User: The target is holo-[acyl-carrier-protein] synthase from Oscillospiraceae.

Target sequence: MLRCGCDIIEIERIKKSMEDPRFLQRVFTAGERDYFTQKNSAPQTVAGVFAAKEALVKLVGTGFRGLSFTDIEVVHTPQGKPYYRLAPRAAARLGDYEQLDLSISHDTGRAMAVAVCL

Starting nanobody, numbered sequentially rather than by an antibody scheme: QVQLQESGGGLVQPGGSLRLSCAASGFTVSDYNMGWFRQAPGKEREFVAASDIIFGSANYADSVKGRFTISTDNAKNTVYLQMNSLNSGDTAVYYCAALKFGFVPLSEAEYYDYWGQGTQVTVSS

A model of the two together, with the target as the first chain:
Amino acid sequence: MLRCGCDIIEIERIKKSMEDPRFLQRVFTAGERDYFTQKNSAPQTVAGVFAAKEALVKLVGTGFRGLSFTDIEVVHTPQGKPYYRLAPRAAARLGDYEQLDLSISHDTGRAMAVAVCL
Amino acid sequence: QVQLQESGGGLVQPGGSLRLSCAASGFTVSDYNMGWFRQAPGKEREFVAASDIIFGSANYADSVKGRFTISTDNAKNTVYLQMNSLNSGDTAVYYCAALKFGFVPLSEAEYYDYWGQGTQVTVSS
């Protein structure tokens, strides 16, 4: 069955949250933080990854309640294509699927992500 | 060992103000969503206010919005609830609570990991 979720967030909200050095450690995996460093910690990059986590949560609905933000990891191919990598407990709550896809986009003020699961 | 200790409760006249404090030990308040709940006699515990550590914002129950303010003092590892324009409906035992951040509603008491013992607030005419 086709399922989807999306999220849009103001980049300035993320930029403000990044002023607290613990924000990145609370929400993002070490792999994601390494990726941000490679991208000079650009707020739009961080906002896109955050939106991607929220998009997947909306796709699943209440099934992800109680999980940590770090149970959802956004990974990028060498070409820059984003995809999800889920901790075992998050994968179990998502259930069976054939495909799980992710797209991230942003402009100067906002970032958005769409998760699609088949 | 985690402990939460509320203080600052008492008897207050309608229209008055009161500030509750919640001192935390065994964890750092800036790592948790901190919340206040209350329970009047014969009623279920209800949500009052919570801090959202991801965005640095606060959430309030409709019945207290505009009158109550949640805040933190990280140096003292303490969370506060400033209560203004108190009325008889605010009479209750007030509880401080801490919730690990994650994908949970801040208004749902069942997800909070740690709770204080409560402090009585009585608004009498």
């Amino acid at each position: 069955m086709l399922r989807c979720g999306c999220d849009i967030i103001e980049i300035e909200r993320i930029k403000k949250s990044m002023e607290d050095p613990r924000f990145l450690q609370r929400v993002f995996t070490a792999g994601e933080r390494d990726y941000f460093t490679q991208k000079n910690s650009a707020p739009q990059t961080v906002a896109g990854v955050f939106a991607a986590k929220e998009a997947l949560v909306k796709l699943v609905g209440t099934g992800f309640r109680g999980l940590s933000f770090t149970d959802i990891e956004v990974v990028h191919t060498p070409q820059g294509k984003p995809y999800y990598r889920l901790a075992p407990r998050a994968a179990a709550r998502l259930g069976d699927y054939e495909q799980l896809d992710l797209s991230i986009s942003h402009d100067t003020g906002r970032a958005m992500a769409v998760a699609v699961c088949l | 060992q985690v402990q939460l200790q509320e203080s600052g409760g008492g008897l207050v006249q309608p229209g008055g103000s009161l500030r509750l404090s919640c001192a935390a030990s065994g964890f750092t308040v800036s790592d948790y969503n901190m919340g206040w709940f209350r329970q009047a006699p014969g009623k279920e515990r209800e949500f009052v206010a919570a801090s959202d550590i991801i965005f640095g914002s606060a959430n309030y129950a409709d019945s207290v919005k505009g009158r109550f303010t949640i805040s933190t003092d990280n140096a003292k590892n303490t969370v506060y609830l400033q209560m203004n324009s108190l009325n008889s409906g605010d009479t209750a035992v007030y509880y401080c609570a801490a919730l690990k951040f994650g994908f949970v509603p801040l208004s749902e008491a069942e997800y909070y990991d740690y709770w204080g013992q409560g402090t009585q607030v009585t608004v009498s005419s």

All structures and changes in binding here are a model's predictions, not laboratory measurements. What does the nanobody mutation Ala58Thr do?

Expert: It makes the nanobody less likely to bind, by the model. Ala58, in CDR2, has no consistent contact with the target, and with threonine the complex cannot be placed reliably. The contacts don't explain why. The starting design remains the running best.

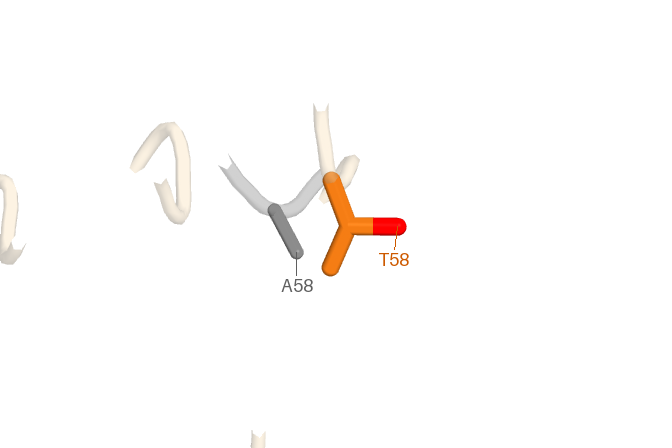
Ala58Thr, with the old side chain gray and the new one orange; target residues, blue in close-ups, are too distant to appear here. Dashes in these pictures mark polar contacts in a single prediction; the discussion ignores those that don't recur across predictions.

User: What about Ser30Asp + Tyr111Gly?

Expert: This pair is more likely to bind, by the model, and becomes the running best. In CDR1, Asp30 turns serine's hydrogen bond with target Arg22 into a salt bridge and keeps the backbone hydrogen bond to target Arg26. In CDR3, Gly111 drops tyrosine's faint contact with target Arg65. Either mutation could be responsible.

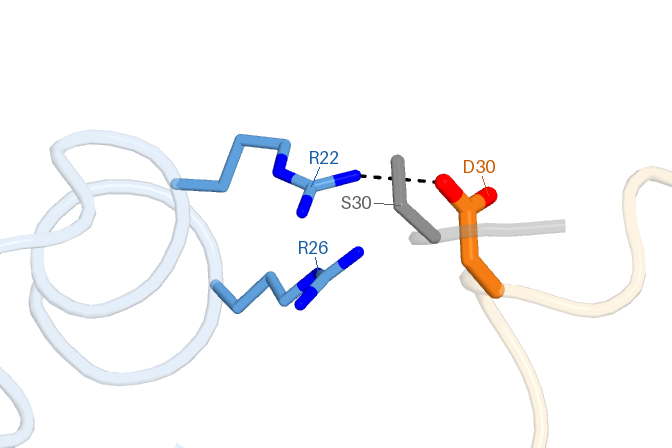
Ser30Asp beside target Arg22 and Arg26.

User: How does Ile53Tyr fare on top of that?

Expert: Binding becomes far less likely, by the model, so isoleucine stays. Ile53, in CDR2, rests against target Arg26, while the tyrosine variant has no dependable predicted arrangement. The large ring may not fit there.

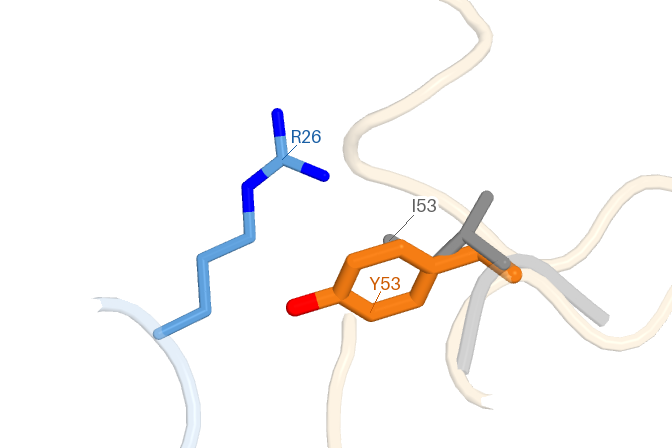
Ile53Tyr beside target Arg26.

User: And Pro105Ile?

Expert: The model rates it less likely to bind, and proline is kept. Both residues only graze target Arg65 from CDR3, and binder Phe103 even gains a backbone hydrogen bond with target Gly66. The contacts leave the decline unexplained, though proline's rigidity may help shape the loop.

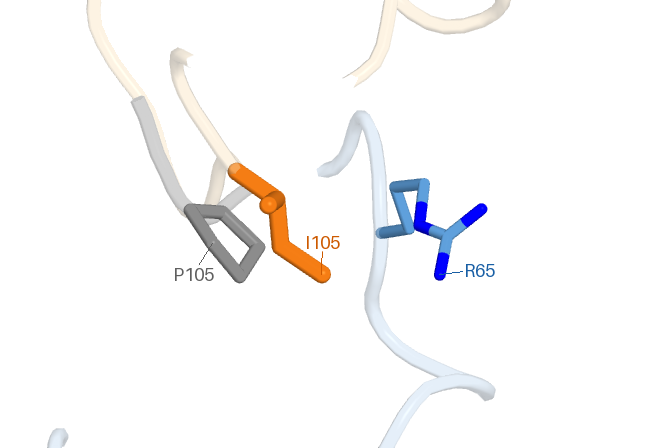
Pro105Ile near target Arg65.

User: What happens with Asp31Leu + Ile54Ser?

Expert: The pair is far less likely to bind, by the model, and is dropped. In the running best, Asp31 in CDR1 forms a salt bridge with target Arg26. Ile54 in CDR2 lies against target Phe23, Phe50 and Phe69, with a backbone hydrogen bond to Ser17. The variant cannot be positioned with confidence. Losing the charge, putting a small polar group among aromatic rings, or both could be the cause.

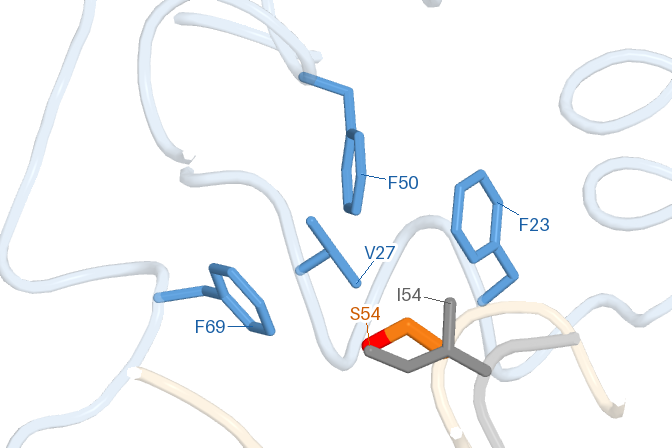
Ile54Ser among target Phe23, Val27, Phe50 and Phe69.

User: What does Gly102Phe do?

Expert: It leaves the modelled likelihood of binding about the same, so glycine stays. Gly102, in CDR3, brushes target Leu67 and Phe69. Phenylalanine packs against Phe69 and makes backbone hydrogen bonds with target Gly66 and Leu67. However, binder Phe101 shifts from target Arg26, Val27 and Phe69 to Gly66, so gains and losses may cancel.

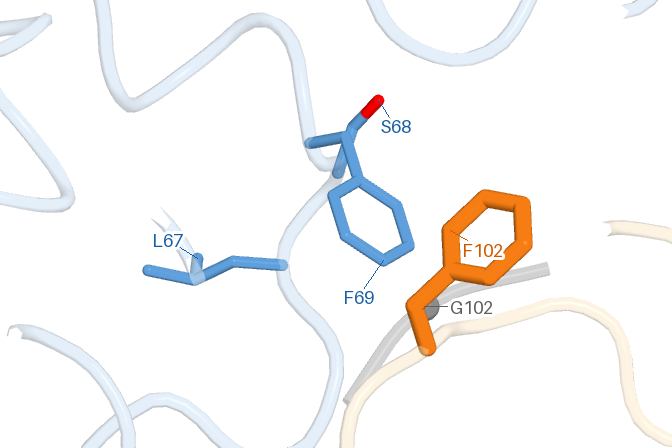
Gly102Phe with target Leu67, Ser68 and Phe69.

User: How about Glu110Arg?

Expert: By the model, the design is about as likely to bind as before, and the running best stands. This CDR3 mutation replaces a salt bridge to target Arg65 with two neighbouring positive charges. That would normally be unfavorable, which suggests this particular bridge contributes little.

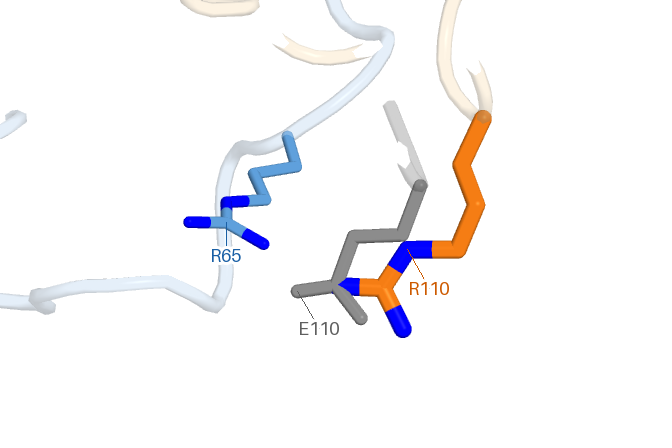
Glu110Arg beside target Arg65.

User: What comes of Phe101Pro?

Expert: The nanobody is more likely to bind, by the model, and this becomes the running best. Phe101, in CDR3, lies against target Arg26, Val27 and Phe69, whereas proline only skims Leu67 and Ser68. Binder Ile54 now packs against target Arg26 and Val27, and binder Ile53 gains a backbone hydrogen bond to Arg26. The binder's Asp31 salt bridge and Ile54's bond to target Ser17 are lost. Proline may stiffen CDR3 or leave room for CDR2.

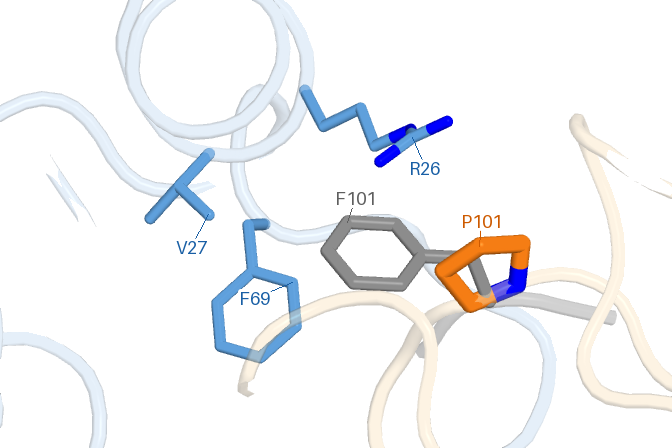
Phe101Pro with target Arg26, Val27 and Phe69.

User: And Pro101Arg at the same position?

Expert: That is less likely to bind, by the model, so proline is retained. Arginine makes only a glancing contact with target Leu67. Binder Ile54 regains target Ser17 and Phe50 but leaves Arg26. A flexible, positive side chain may be poorly suited to this arginine-bearing surface.

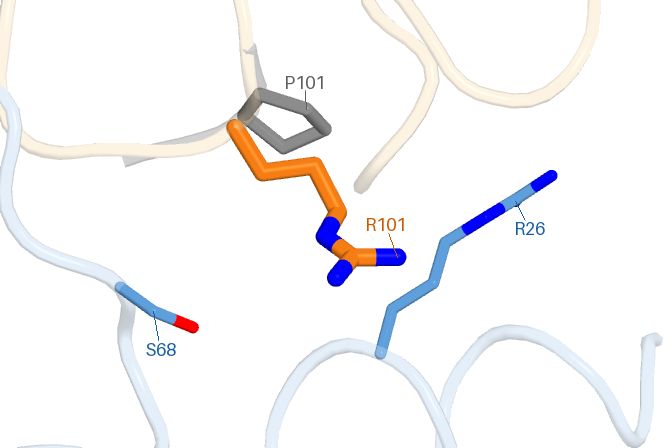
Pro101Arg with target Arg26 and Ser68.

User: What about Asp30Lys + Ile53Thr + Gly102Ala + Phe103Met?

Expert: Together they make binding far less likely, by the model, and none is kept. No trustworthy complex emerges. In the running best, Asp30 pairs with target Arg22, Ile53 leans on target Arg26, and Gly102 makes little contact. Phe103, in CDR3, sits among target Val57, Phe64, Leu67, Ser68, Phe69 and Ile72. Repulsion from lysine and disturbed packing are both plausible, but this step cannot separate them.

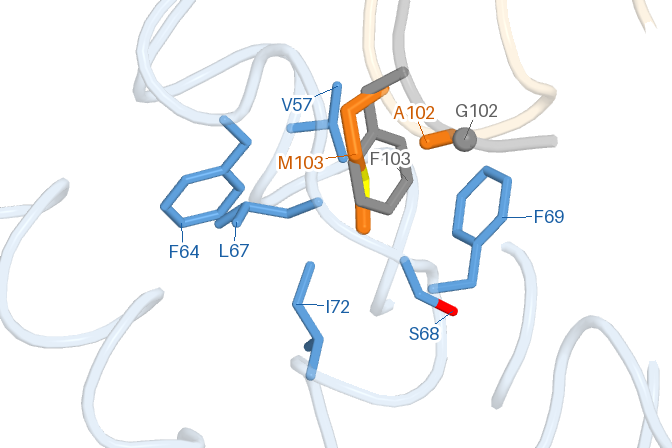
Phe103Met and Gly102Ala with target Val57, Phe64, Leu67, Phe69 and Ile72.

User: What does Asp30Ser do alone?

Expert: The model finds binding about equally likely, and Asp30 stays. Serine loses the salt bridge to target Arg22 but keeps the backbone bond to Arg26, while binder Ile54 picks up target Ser17 and Phe50. The charge at position 30 therefore seems dispensable in this design.

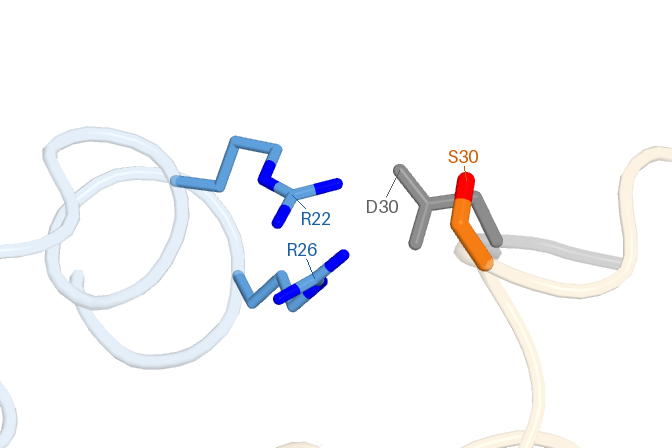
Asp30Ser beside target Arg22 and Arg26.

User: How does Gly102Ser + Phe103Leu + Val104Gly + Gly111His turn out?

Expert: This CDR3 combination is more likely to bind, by the model, and is the new running best. Leu103 occupies the same largely hydrophobic patch as phenylalanine and adds backbone-to-backbone hydrogen bonds with target Gly66 and Leu67. Where the glycines made little or no contact, Ser102 meets target Gly66, and His111 meets target Arg65 and Gly66. Gly104 gives up most of valine's contact with Arg65.

Elsewhere, binder Asp31 recovers its salt bridge to target Arg26, and binder Ile54 its bond to target Ser17. The loop may fit more closely, but no single mutation can take the credit.

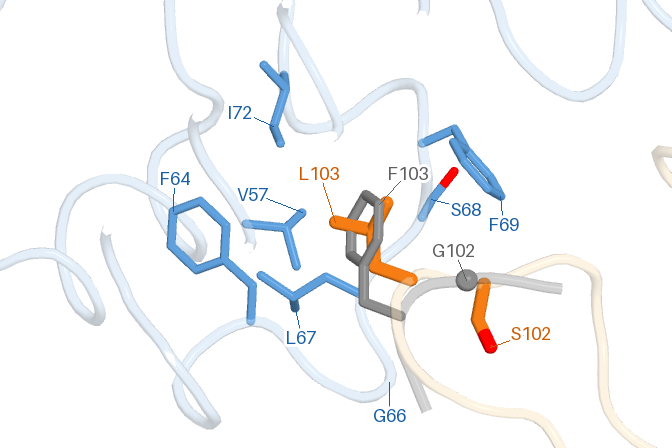
Phe103Leu and Gly102Ser with target Val57, Phe64, Gly66, Leu67, Phe69 and Ile72.

User: And Asp30Ser + Ile53Leu + Ala58Thr + Leu103Pro?

Expert: Binding is less likely, by the model, so the running best is unchanged. Ser30 loses the bridge to target Arg22, Leu53 still rests on target Arg26, and position 58 still makes no lasting contact. Pro103 keeps target Val57, Phe64 and Phe69 but loses leucine's other packing and the backbone bonds to Gly66 and Leu67. Proline lacks an amide hydrogen to donate, which may matter, although Ala58Thr is also unfavorable alone in the first step.

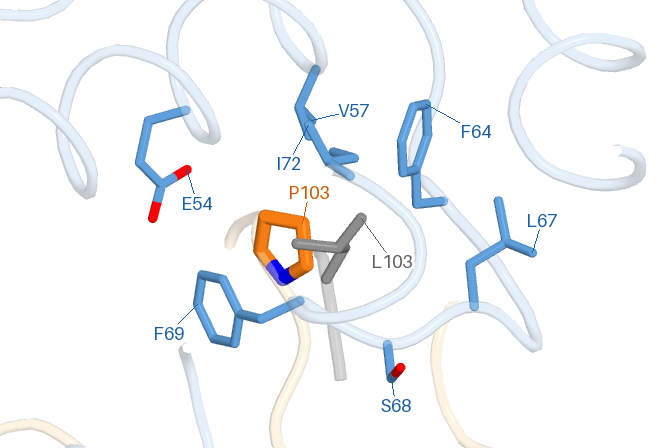
Leu103Pro with target Val57, Phe64, Leu67, Phe69 and Ile72.

User: What does Glu108Asp do?

Expert: It makes the design more likely to bind, by the model, and is carried forward. This CDR3 residue keeps its salt bridge with target Arg65 but no longer packs against it, and binder His111 gains a hydrogen bond to that arginine's backbone. The shorter acid may let the loop settle more favorably.

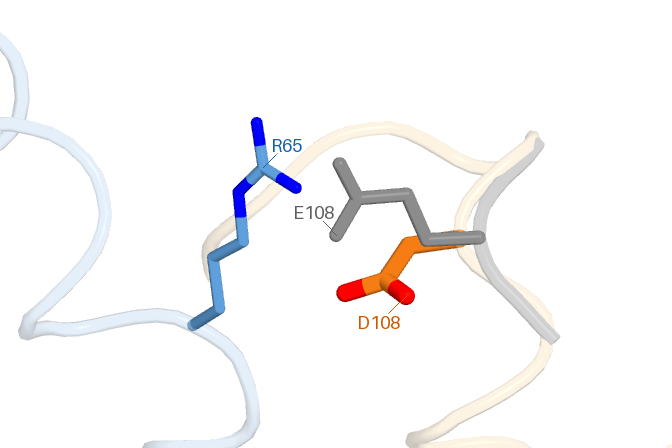
Glu108Asp beside target Arg65.

User: What about Asp31Tyr + Ile54Val?

Expert: The model judges this pair less likely to bind, and it is set aside. Asp31 has salt bridges with target Arg22 and Arg26, whereas tyrosine hardly reaches Arg26. Val54 retains target Ser17, Phe23, Val27 and Phe69 but loses isoleucine's contact with Phe50. Either the missing charge or the shorter side chain could account for the result.

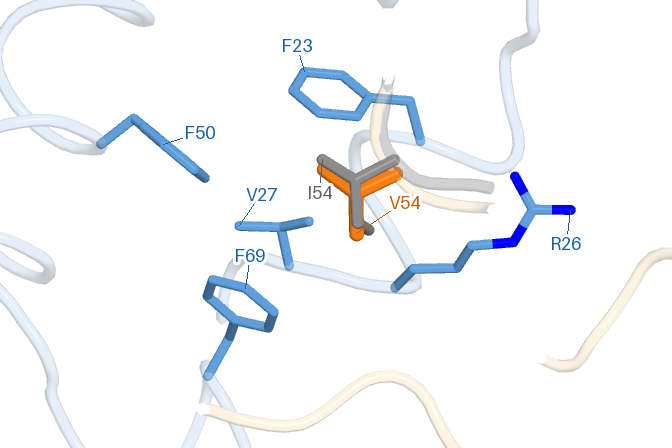
Ile54Val among target Phe23, Arg26, Val27, Phe50 and Phe69.

User: Which design is best overall?

Expert: The one carrying Ser30Asp + Phe101Pro + Gly102Ser + Phe103Leu + Val104Gly + Glu108Asp + Tyr111His. By the model, it is far more likely to bind than the start, and its interface is predicted with confidence.

Final sequence: QVQLQESGGGLVQPGGSLRLSCAASGFTVDDYNMGWFRQAPGKEREFVAASDIIFGSANYADSVKGRFTISTDNAKNTVYLQMNSLNSGDTAVYYCAALKPSLGPLSDAEHYDYWGQGTQVTVSS

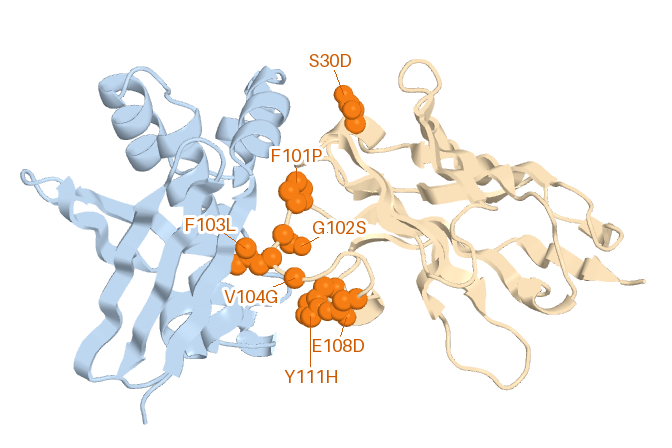
The final complex, with the target pale blue, the binder pale orange and side chains that differ from the start as orange spheres.

User: What does this target want from a binder?

Expert: The predictions favor hydrophobic anchors flanked by acidic residues. Binder Ile54 and Phe55 cover the target's nonpolar surface around Ile9, Phe23 and Phe50, while binder Ile53 rests on target Arg26. Binder position 103 suits a sizeable hydrophobic residue, such as leucine, that reaches target Val57, Phe64, Phe69 and Ile72 and can pair its backbone with Gly66 and Leu67. Nearby, proline is preferred to the alternatives tried at binder positions 101 and 105.

Among the polar contacts, binder Asp31 faces target Arg22 and Arg26, and binder Asp108 and His111 engage target Arg65. Not every salt bridge appears necessary, since binder position 30 tolerates serine and 110 tolerates arginine.

The predictions disfavor tyrosine at binder position 53, threonine at 58 and arginine at 101. With less certainty, because these mutations appear only in combinations, they also argue against removing the acid at 31, shrinking Ile54 or placing proline at 103.